Client: The target is UPF0235 protein Pan189_27640.

Target sequence: MSHFDWKDGDLHLRLKVVPRSSKDSIAGLLGDRLKVTITAPPVDGKANAHLIRWFAKLCGVPKSSVEVIAGETSRNKTIAIIGPQNLPSVLHLDDSAPARKHPTSHASRRWSPSLAYSARAS

Starting minibinder: SEEEAARRLREVKAFQRDVMRNINQYRAANAGRMSEETKRQLNSVVSKIDDEPPSQPLHRVYLEEAVALLERLQ

Predicted structure:
Amino acid sequence: MSHFDWKDGDLHLRLKVVPRSSKDSIAGLLGDRLKVTITAPPVDGKANAHLIRWFAKLCGVPKSSVEVIAGETSRNKTIAIIGPQNLPSVLHLDDSAPARKHPTSHASRRWSPSLAYSARAS
Amino acid sequence: SEEEAARRLREVKAFQRDVMRNINQYRAANAGRMSEETKRQLNSVVSKIDDEPPSQPLHRVYLEEAVALLERLQ
């Protein structure tokens, strides 16, 4: 199993997270996961918030384009990066990475104004 | 109920993913061609989305604001 997957042009990364480290680093592949160290403590959402900010910056996207989609309380996490603009070689994505996304993608046709309206705050 | 809240959160996050994908695609396609006003509008709505928890009702309002902006930029 690969440490990454592309889903509708979004990058999913399988991580092995080592918290309370001296620095943030991507330490290569560990099995089917990308080993990452972070300085954040392993409590509640702090590690996740740190990962979100870090990978958003790394991939050139806003924080809202990064989400922990699995392993919220585990060292084995999966993050989704929506429409990444940078694909650093340290992520080891060269095996089956799709071409860099361009505006000709029609994935945006999937959202609906009526769905957005129904999601409004009460 | 906790199940209803969880379902709503999943729906908002799915909506957010679609909105952010469209914003990121627009920025990539128009890098170097955006007016300063367009850059400010996109930065503003993105900041609002970034800073408002998805569990809060206002977050959805900001997602809707982003949709309206994207429609005008089309």
């Amino acid at each position: 199993m690969s440490h990454f997957d592309w889903k509708d042009g979004d990058l999913h990364l399988r991580l092995k997270v080592v918290p309370r480290s001296s620095k943030d680093s991507i330490a290569g592949l560990l099995g089917d996961r990308l080993k990452v160290t972070i300085t954040a403590p392993p409590v509640d959402g702090k590690a996740n918030a740190h990962l979100i900010r870090w990978f958003a910056k790394l991939c050139g996207v806003p924080k809202s384009s990064v989400e922990v989609i699995a392993g919220e309380t585990s060292r084995n996490k999966t993050i989704a990066i929506i429409g990444p603009q940078n694909l650093p070689s340290v992520l080891h994505l060269d095996d089956s990475a799709p071409a860099r996304k361009h505006p000709t993608s029609h994935a945006s046709r999937r959202w609906s104004p009526s769905l957005a309206y129904s999601a409004r705050a009460s | 109920s906790e199940e209803e809240a969880a379902r709503r959160l999943r729906e908002v996050k799915a909506f957010q993913r679609d909105v952010m994908r469209n914003i990121n695609q627009y920025r990539a396609a128009n890098a170097g061609r955006m007016s300063e006003e367009t850059k400010r509008q996109l930065n503003s709505v993105v900041s609002k989305i970034d800073d408002e928890p998805p569990s809060q009702p206002l977050h959805r309002v900001y997602l809707e604001e982003a949709v309206a902006l994207l429609e005008r930029l089309q």

Consultant: Every structure and mutation effect here is inferred from computational predictions, not measured.

Client: Round one is F15→M. The binder's F15, in helix 1, rests against target A116. What happens?

Consultant: Predicted binding is about the same, so the parent stays. The binder shifts and methionine meets target Y117, apparently trading one hydrophobic contact for another.

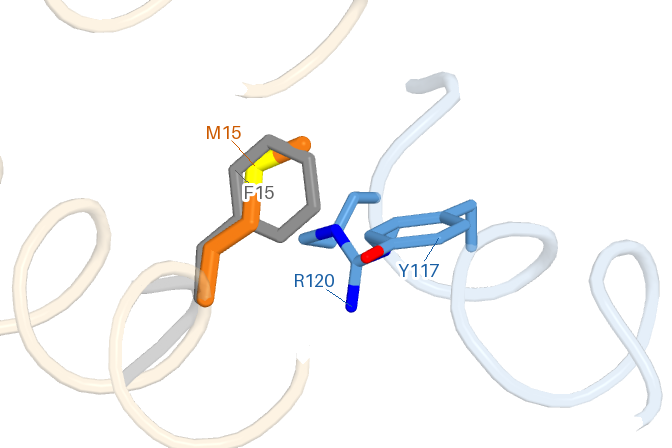
F15→M near target Y117 and R120, with the old binder overlaid on the new pose, the old side chain gray, the new orange and target residues blue. Here and below, any dashes link polar atoms that lie close in one sampled model; the description keeps to bonds found in a majority of the models.

Client: And Q16→R/N24→Y? Q16 hydrogen-bonds to the backbone of target S64, and N24 to target S65 and the I82 backbone.

Consultant: This is expected to be a stronger binder and becomes the parent. In a shifted pose, R16 lies against target S64 and Y24 against G83, while binder D50 exchanges one bond to target S64 for one to the K63 backbone. Broader packing may outweigh the lost hydrogen bonds, though neither mutation can be credited alone.

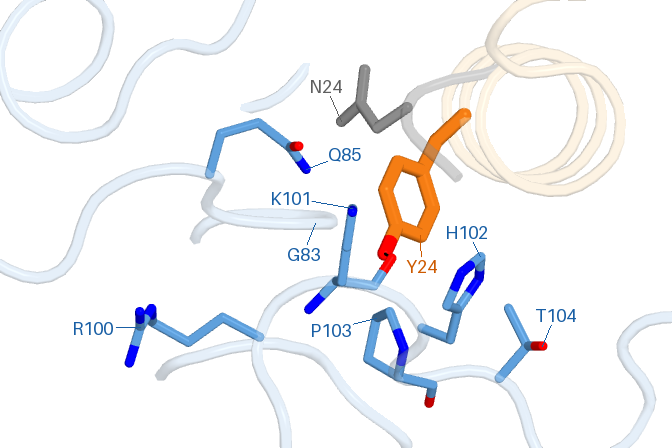
N24→Y near target G83, Q85 and P103.

Client: What about R27→M/A31→R? Neither original residue keeps contact with the target.

Consultant: A much weaker binder is expected. M27 reaches target W111 and R31 reaches R109, but the pose moves and binder N22 and L70 lose W111. The new contacts may displace a better arrangement.

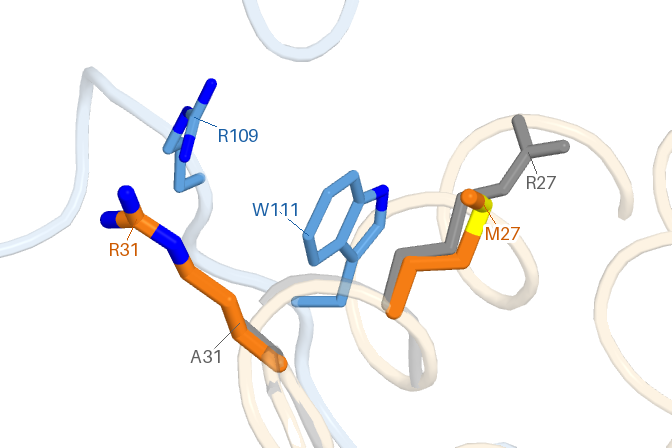
R27→M/A31→R near target R109 and W111, with the old binder overlaid on the new pose.

Client: Y24→Q/I49→D? Y24 covers target G83, and I49, in helix 2, grazes S64.

Consultant: Predicted binding is far weaker, and no reliable pose emerges. Losing the ring could hurt, as could placing another negative charge beside binder D50.

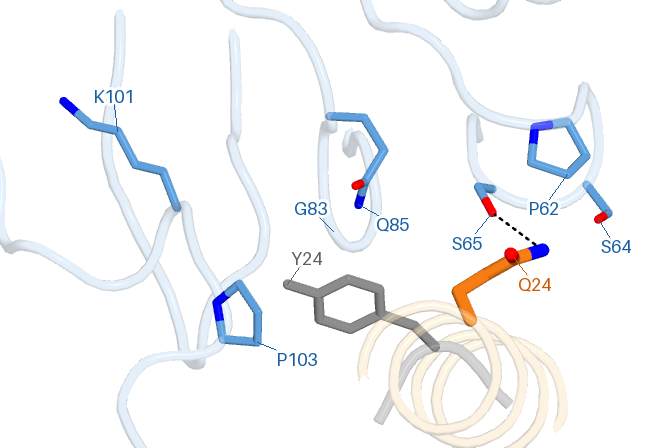
Y24→Q near target S65, G83 and Q85.

Client: How does K13→R/R17→N fare? K13 touches target E67, while R17 forms a salt bridge with E67 and leans on I82.

Consultant: It is expected to bind much more weakly. Its placement is uncertain, but short, neutral asparagine cannot replace that salt bridge, and arginine at 13 apparently doesn't compensate.

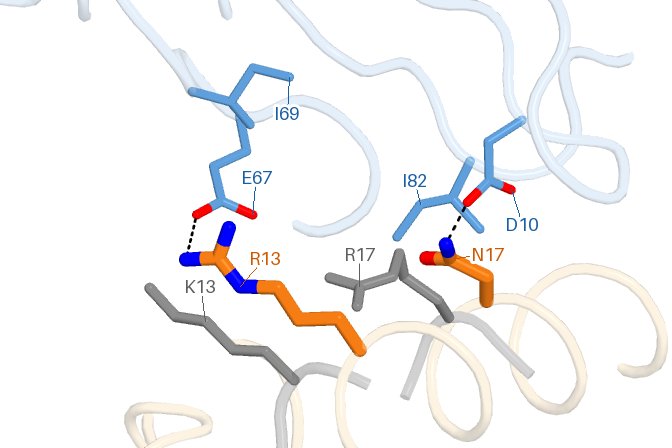
K13→R/R17→N near target D10, E67 and I82.

Client: What does R16→H do, given that R16 lies against target S64?

Consultant: This mutation alone gives a far weaker predicted binder, with no dependable pose. Histidine may lack the reach or steady positive charge that suits this spot.

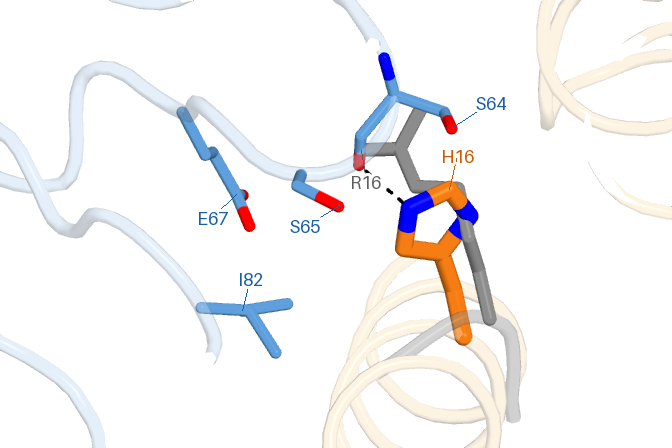
R16→H near target S64, S65 and E67.

Client: And A28→S/V67→H? A28 has no lasting contact, and V67, in helix 3, sits against target W111 and P113.

Consultant: The pair is expected to make a stronger binder and is carried forward. S28 meets target P103, and H67 keeps P113. Packing against these prolines may help, but the contributions can't be separated.

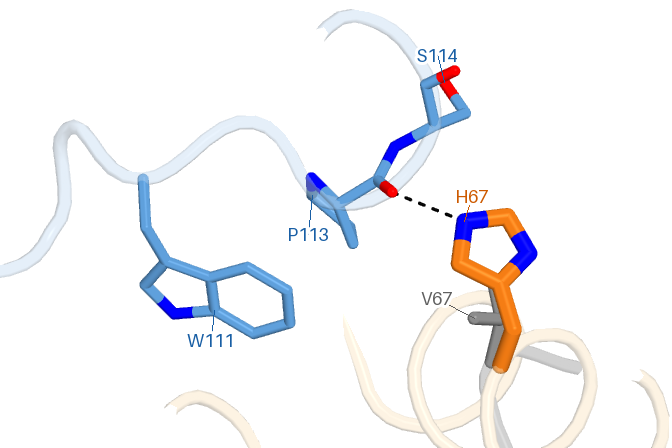
V67→H near target W111, P113 and S114.

Client: Next is Y24→L/E71→Y. Y24 rests on target G83, and E71, in helix 3, skims P113.

Consultant: Expect a weaker binder. L24 still contacts G83, Y71 reaches target W111, and binder R16 gains a salt bridge to target E67. Those gains may not repay the loss of tyrosine at 24.

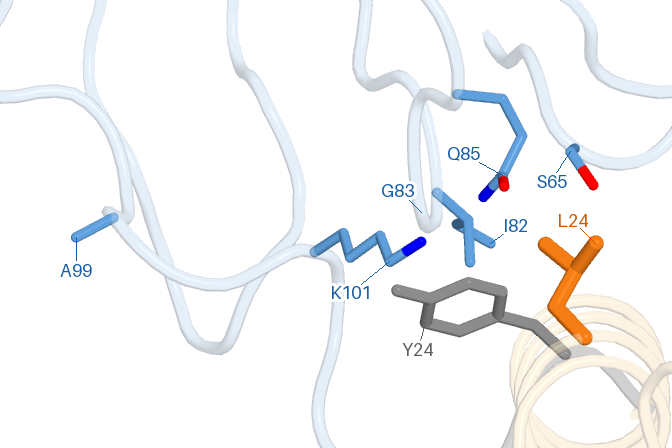
Y24→L near target I82, G83 and Q85.

Client: What about K39→E, at a helix 2 position without a stable target contact?

Consultant: It is expected to be a stronger binder, making it the new parent. The pose shifts, yet E39 has no steady partner either, so direct contacts don't explain the gain.

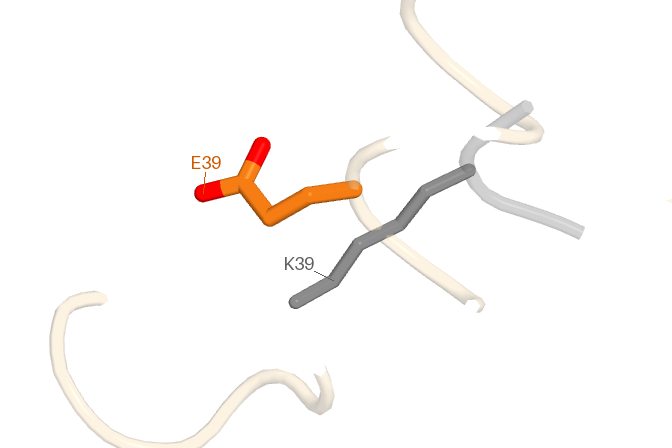
K39→E, with no target residue close enough to show.

Client: V46→A/D50→S? In helix 2, V46 touches target P62, and D50 hydrogen-bonds to the K63 and S64 backbone and the S64 side chain.

Consultant: Modelled binding is much weaker, with no trustworthy pose. Aspartate suits the exposed backbone amides at the start of a helix, and serine probably can't reproduce that network. Alanine also offers P62 less surface, so either mutation could be responsible.

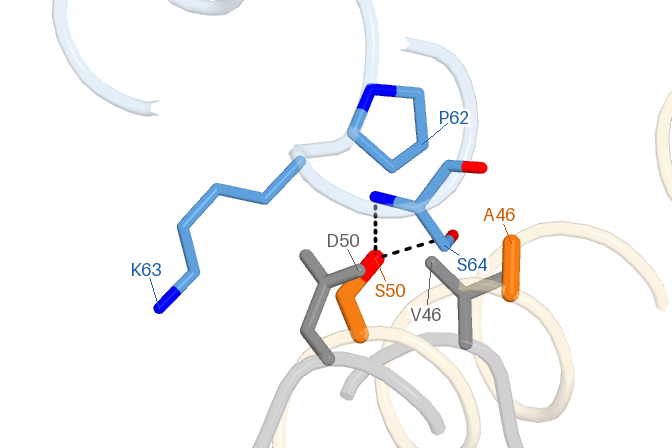
V46→A/D50→S near target P62, K63 and S64.

Client: How about R21→Y/N22→F? R21 forms a salt bridge with target D10, and N22 brushes W111.

Consultant: The prediction is a weaker binder. In a shifted pose, both rings meet target R109, with Y21 also on I82 and F22 on W111. The D10 bridge is gone and binder K13 leaves target E67, which may cost more than the packing returns.

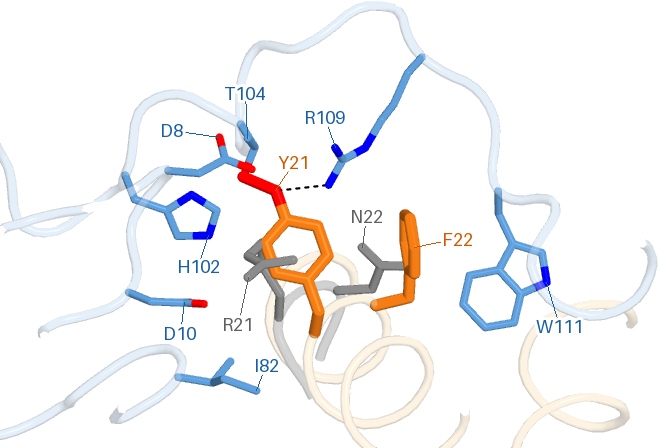
R21→Y/N22→F near target D10, I82, R109 and W111.

Client: And R16→L/Y24→L, replacing the residues on target S64 and G83?

Consultant: This is expected to bind far more weakly. The pose changes, L24 keeps G83, L16 hardly reaches S64, and binder K13 loses target E67. Leucine may be too short at 16, though L24 also appeared in an earlier setback.

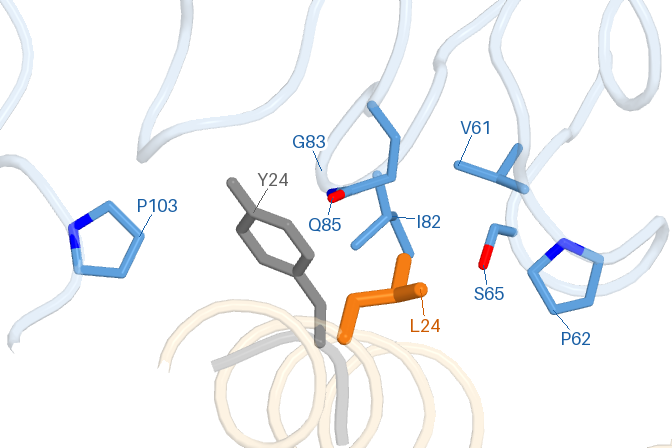
Y24→L near target S65, I82 and G83.

Client: R17→G/Q25→N? R17 engages target E67 and I82, while Q25 lightly touches T104 and S105.

Consultant: A far weaker binder is predicted. N25 meets S105, but G17 scarcely reaches I82. Binder K13 takes up a bridge to E67, while the shifted pose puts binder R21 near the similarly charged target R109. Losing arginine probably hurts, and glycine may also loosen the helix.

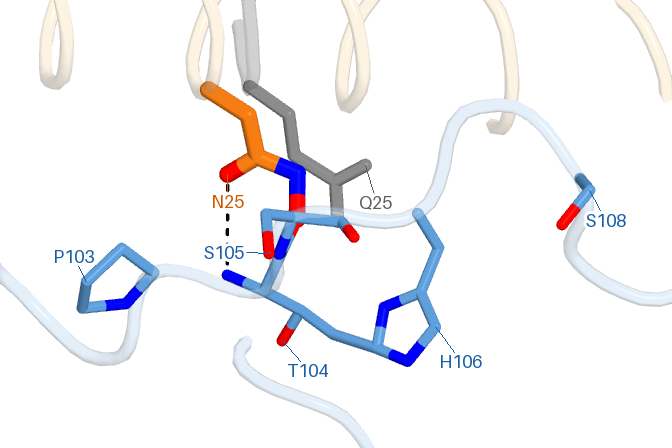
Q25→N near target T104, S105 and H106.

Client: What of R17→Q/N22→S? R17 pairs with target E67, and N22 just reaches W111.

Consultant: Expected binding is much weaker. The binder shifts, with Q17 on target I82 and S22 on W111. Packing survives while the salt bridge doesn't, suggesting that charge matters at 17.

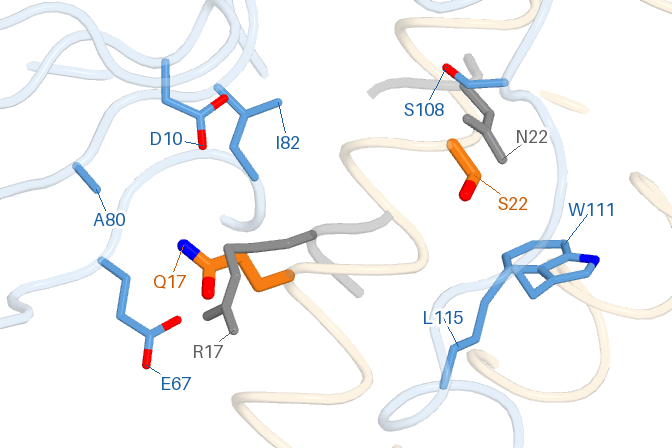
R17→Q/N22→S near target E67, I82 and W111.

Client: And M20→L/Y24→F? M20 spans target P62 and S64, and Y24 sits on G83.

Consultant: The result is a much weaker predicted binder. In the altered pose F24 retains G83, but L20 loses P62 and binder K13 loses target E67. Methionine's flexible reach, tyrosine's hydroxyl or both may matter.

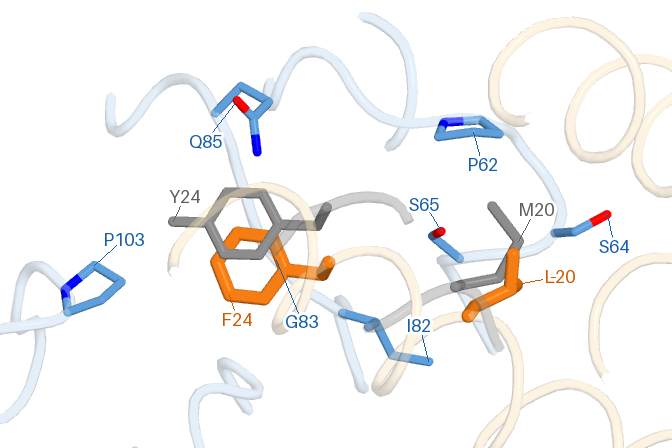
M20→L/Y24→F near target P62, S64 and G83.

Client: D18→E/Y24→N? D18 has no regular target partner, while Y24 contacts G83.

Consultant: This is expected to be a far weaker binder. The pose moves, E18 stays unengaged, and N24 only grazes target G83 and Q85. Restoring asparagine doesn't restore its original hydrogen bonds, so the ring's packing probably goes unreplaced.

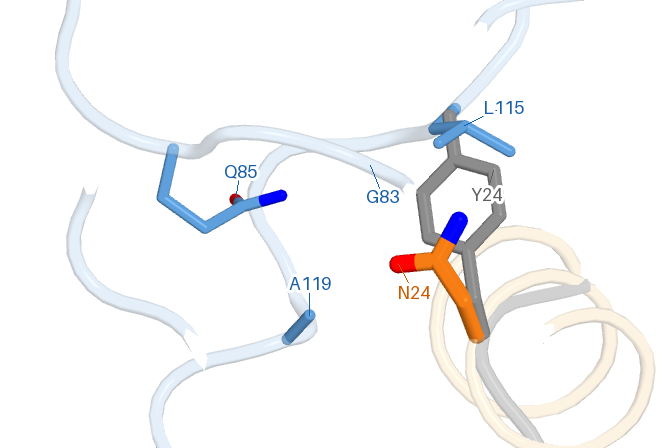
Y24→N near target G83 and Q85, with the old binder overlaid on the new pose.

Client: How does R21→I/E64→I do? R21 pairs with target D10, and E64, in helix 3, has no consistent contact.

Consultant: Much weaker binding is expected. The binder repositions, with I21 against target I82 and H106, and I64 brushing A119. As with tyrosine at 21, packing seems a poor substitute for the salt bridge, although I64 may contribute.

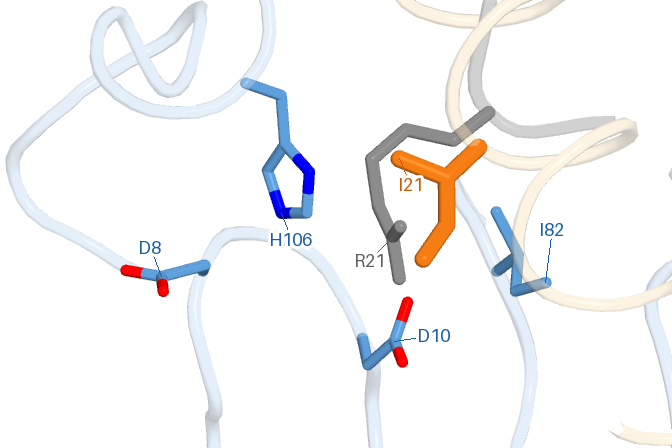
R21→I near target D10, I82 and H106.

Client: Which design comes out best?

Consultant: The one carrying Q16→R/N24→Y/A28→S/K39→E/V67→H. It is expected to be a far stronger binder than the start, and its interface is confidently predicted.

Final sequence: SEEEAARRLREVKAFRRDVMRNIYQYRSANAGRMSEETERQLNSVVSKIDDEPPSQPLHRVYLEEAHALLERLQ

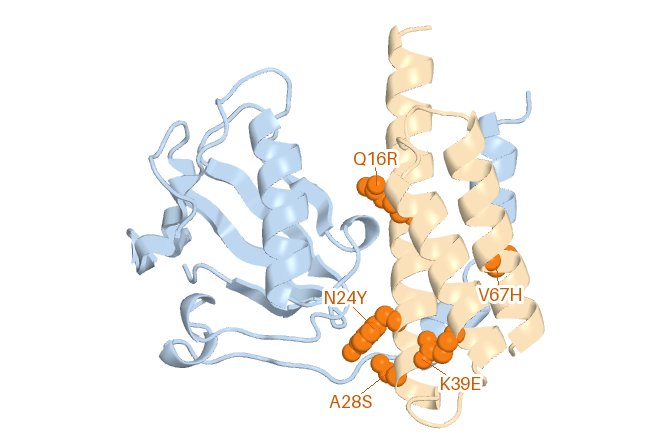
The final complex, with the target pale blue, the binder pale orange and side chains that differ from the start as orange spheres.

Client: So what does this target want from a binder?

Consultant: The predictions favor long, positive side chains on helix 1: R17 for target E67, R21 for D10, K13 for E72, and R16 against S64. Alongside them, they favor flexible M20 over target P62 and S64, and tyrosine at 24 over G83. On helix 2, they favor hydrophobic V46 against target P62 and aspartate at 50 to bond with K63 and S64, plus glutamate at 39 for reasons the contacts leave open. On helix 3, H67 offers a ring to target W111 and P113.

They disfavor removing the charges at 17 and 21, putting histidine at 16, shrinking 46 and 50 together, or chasing contacts around target R109 and W111 at the expense of existing ones. Most mutations come in pairs, so the individual preferences are clearest at binder positions 16 and 39.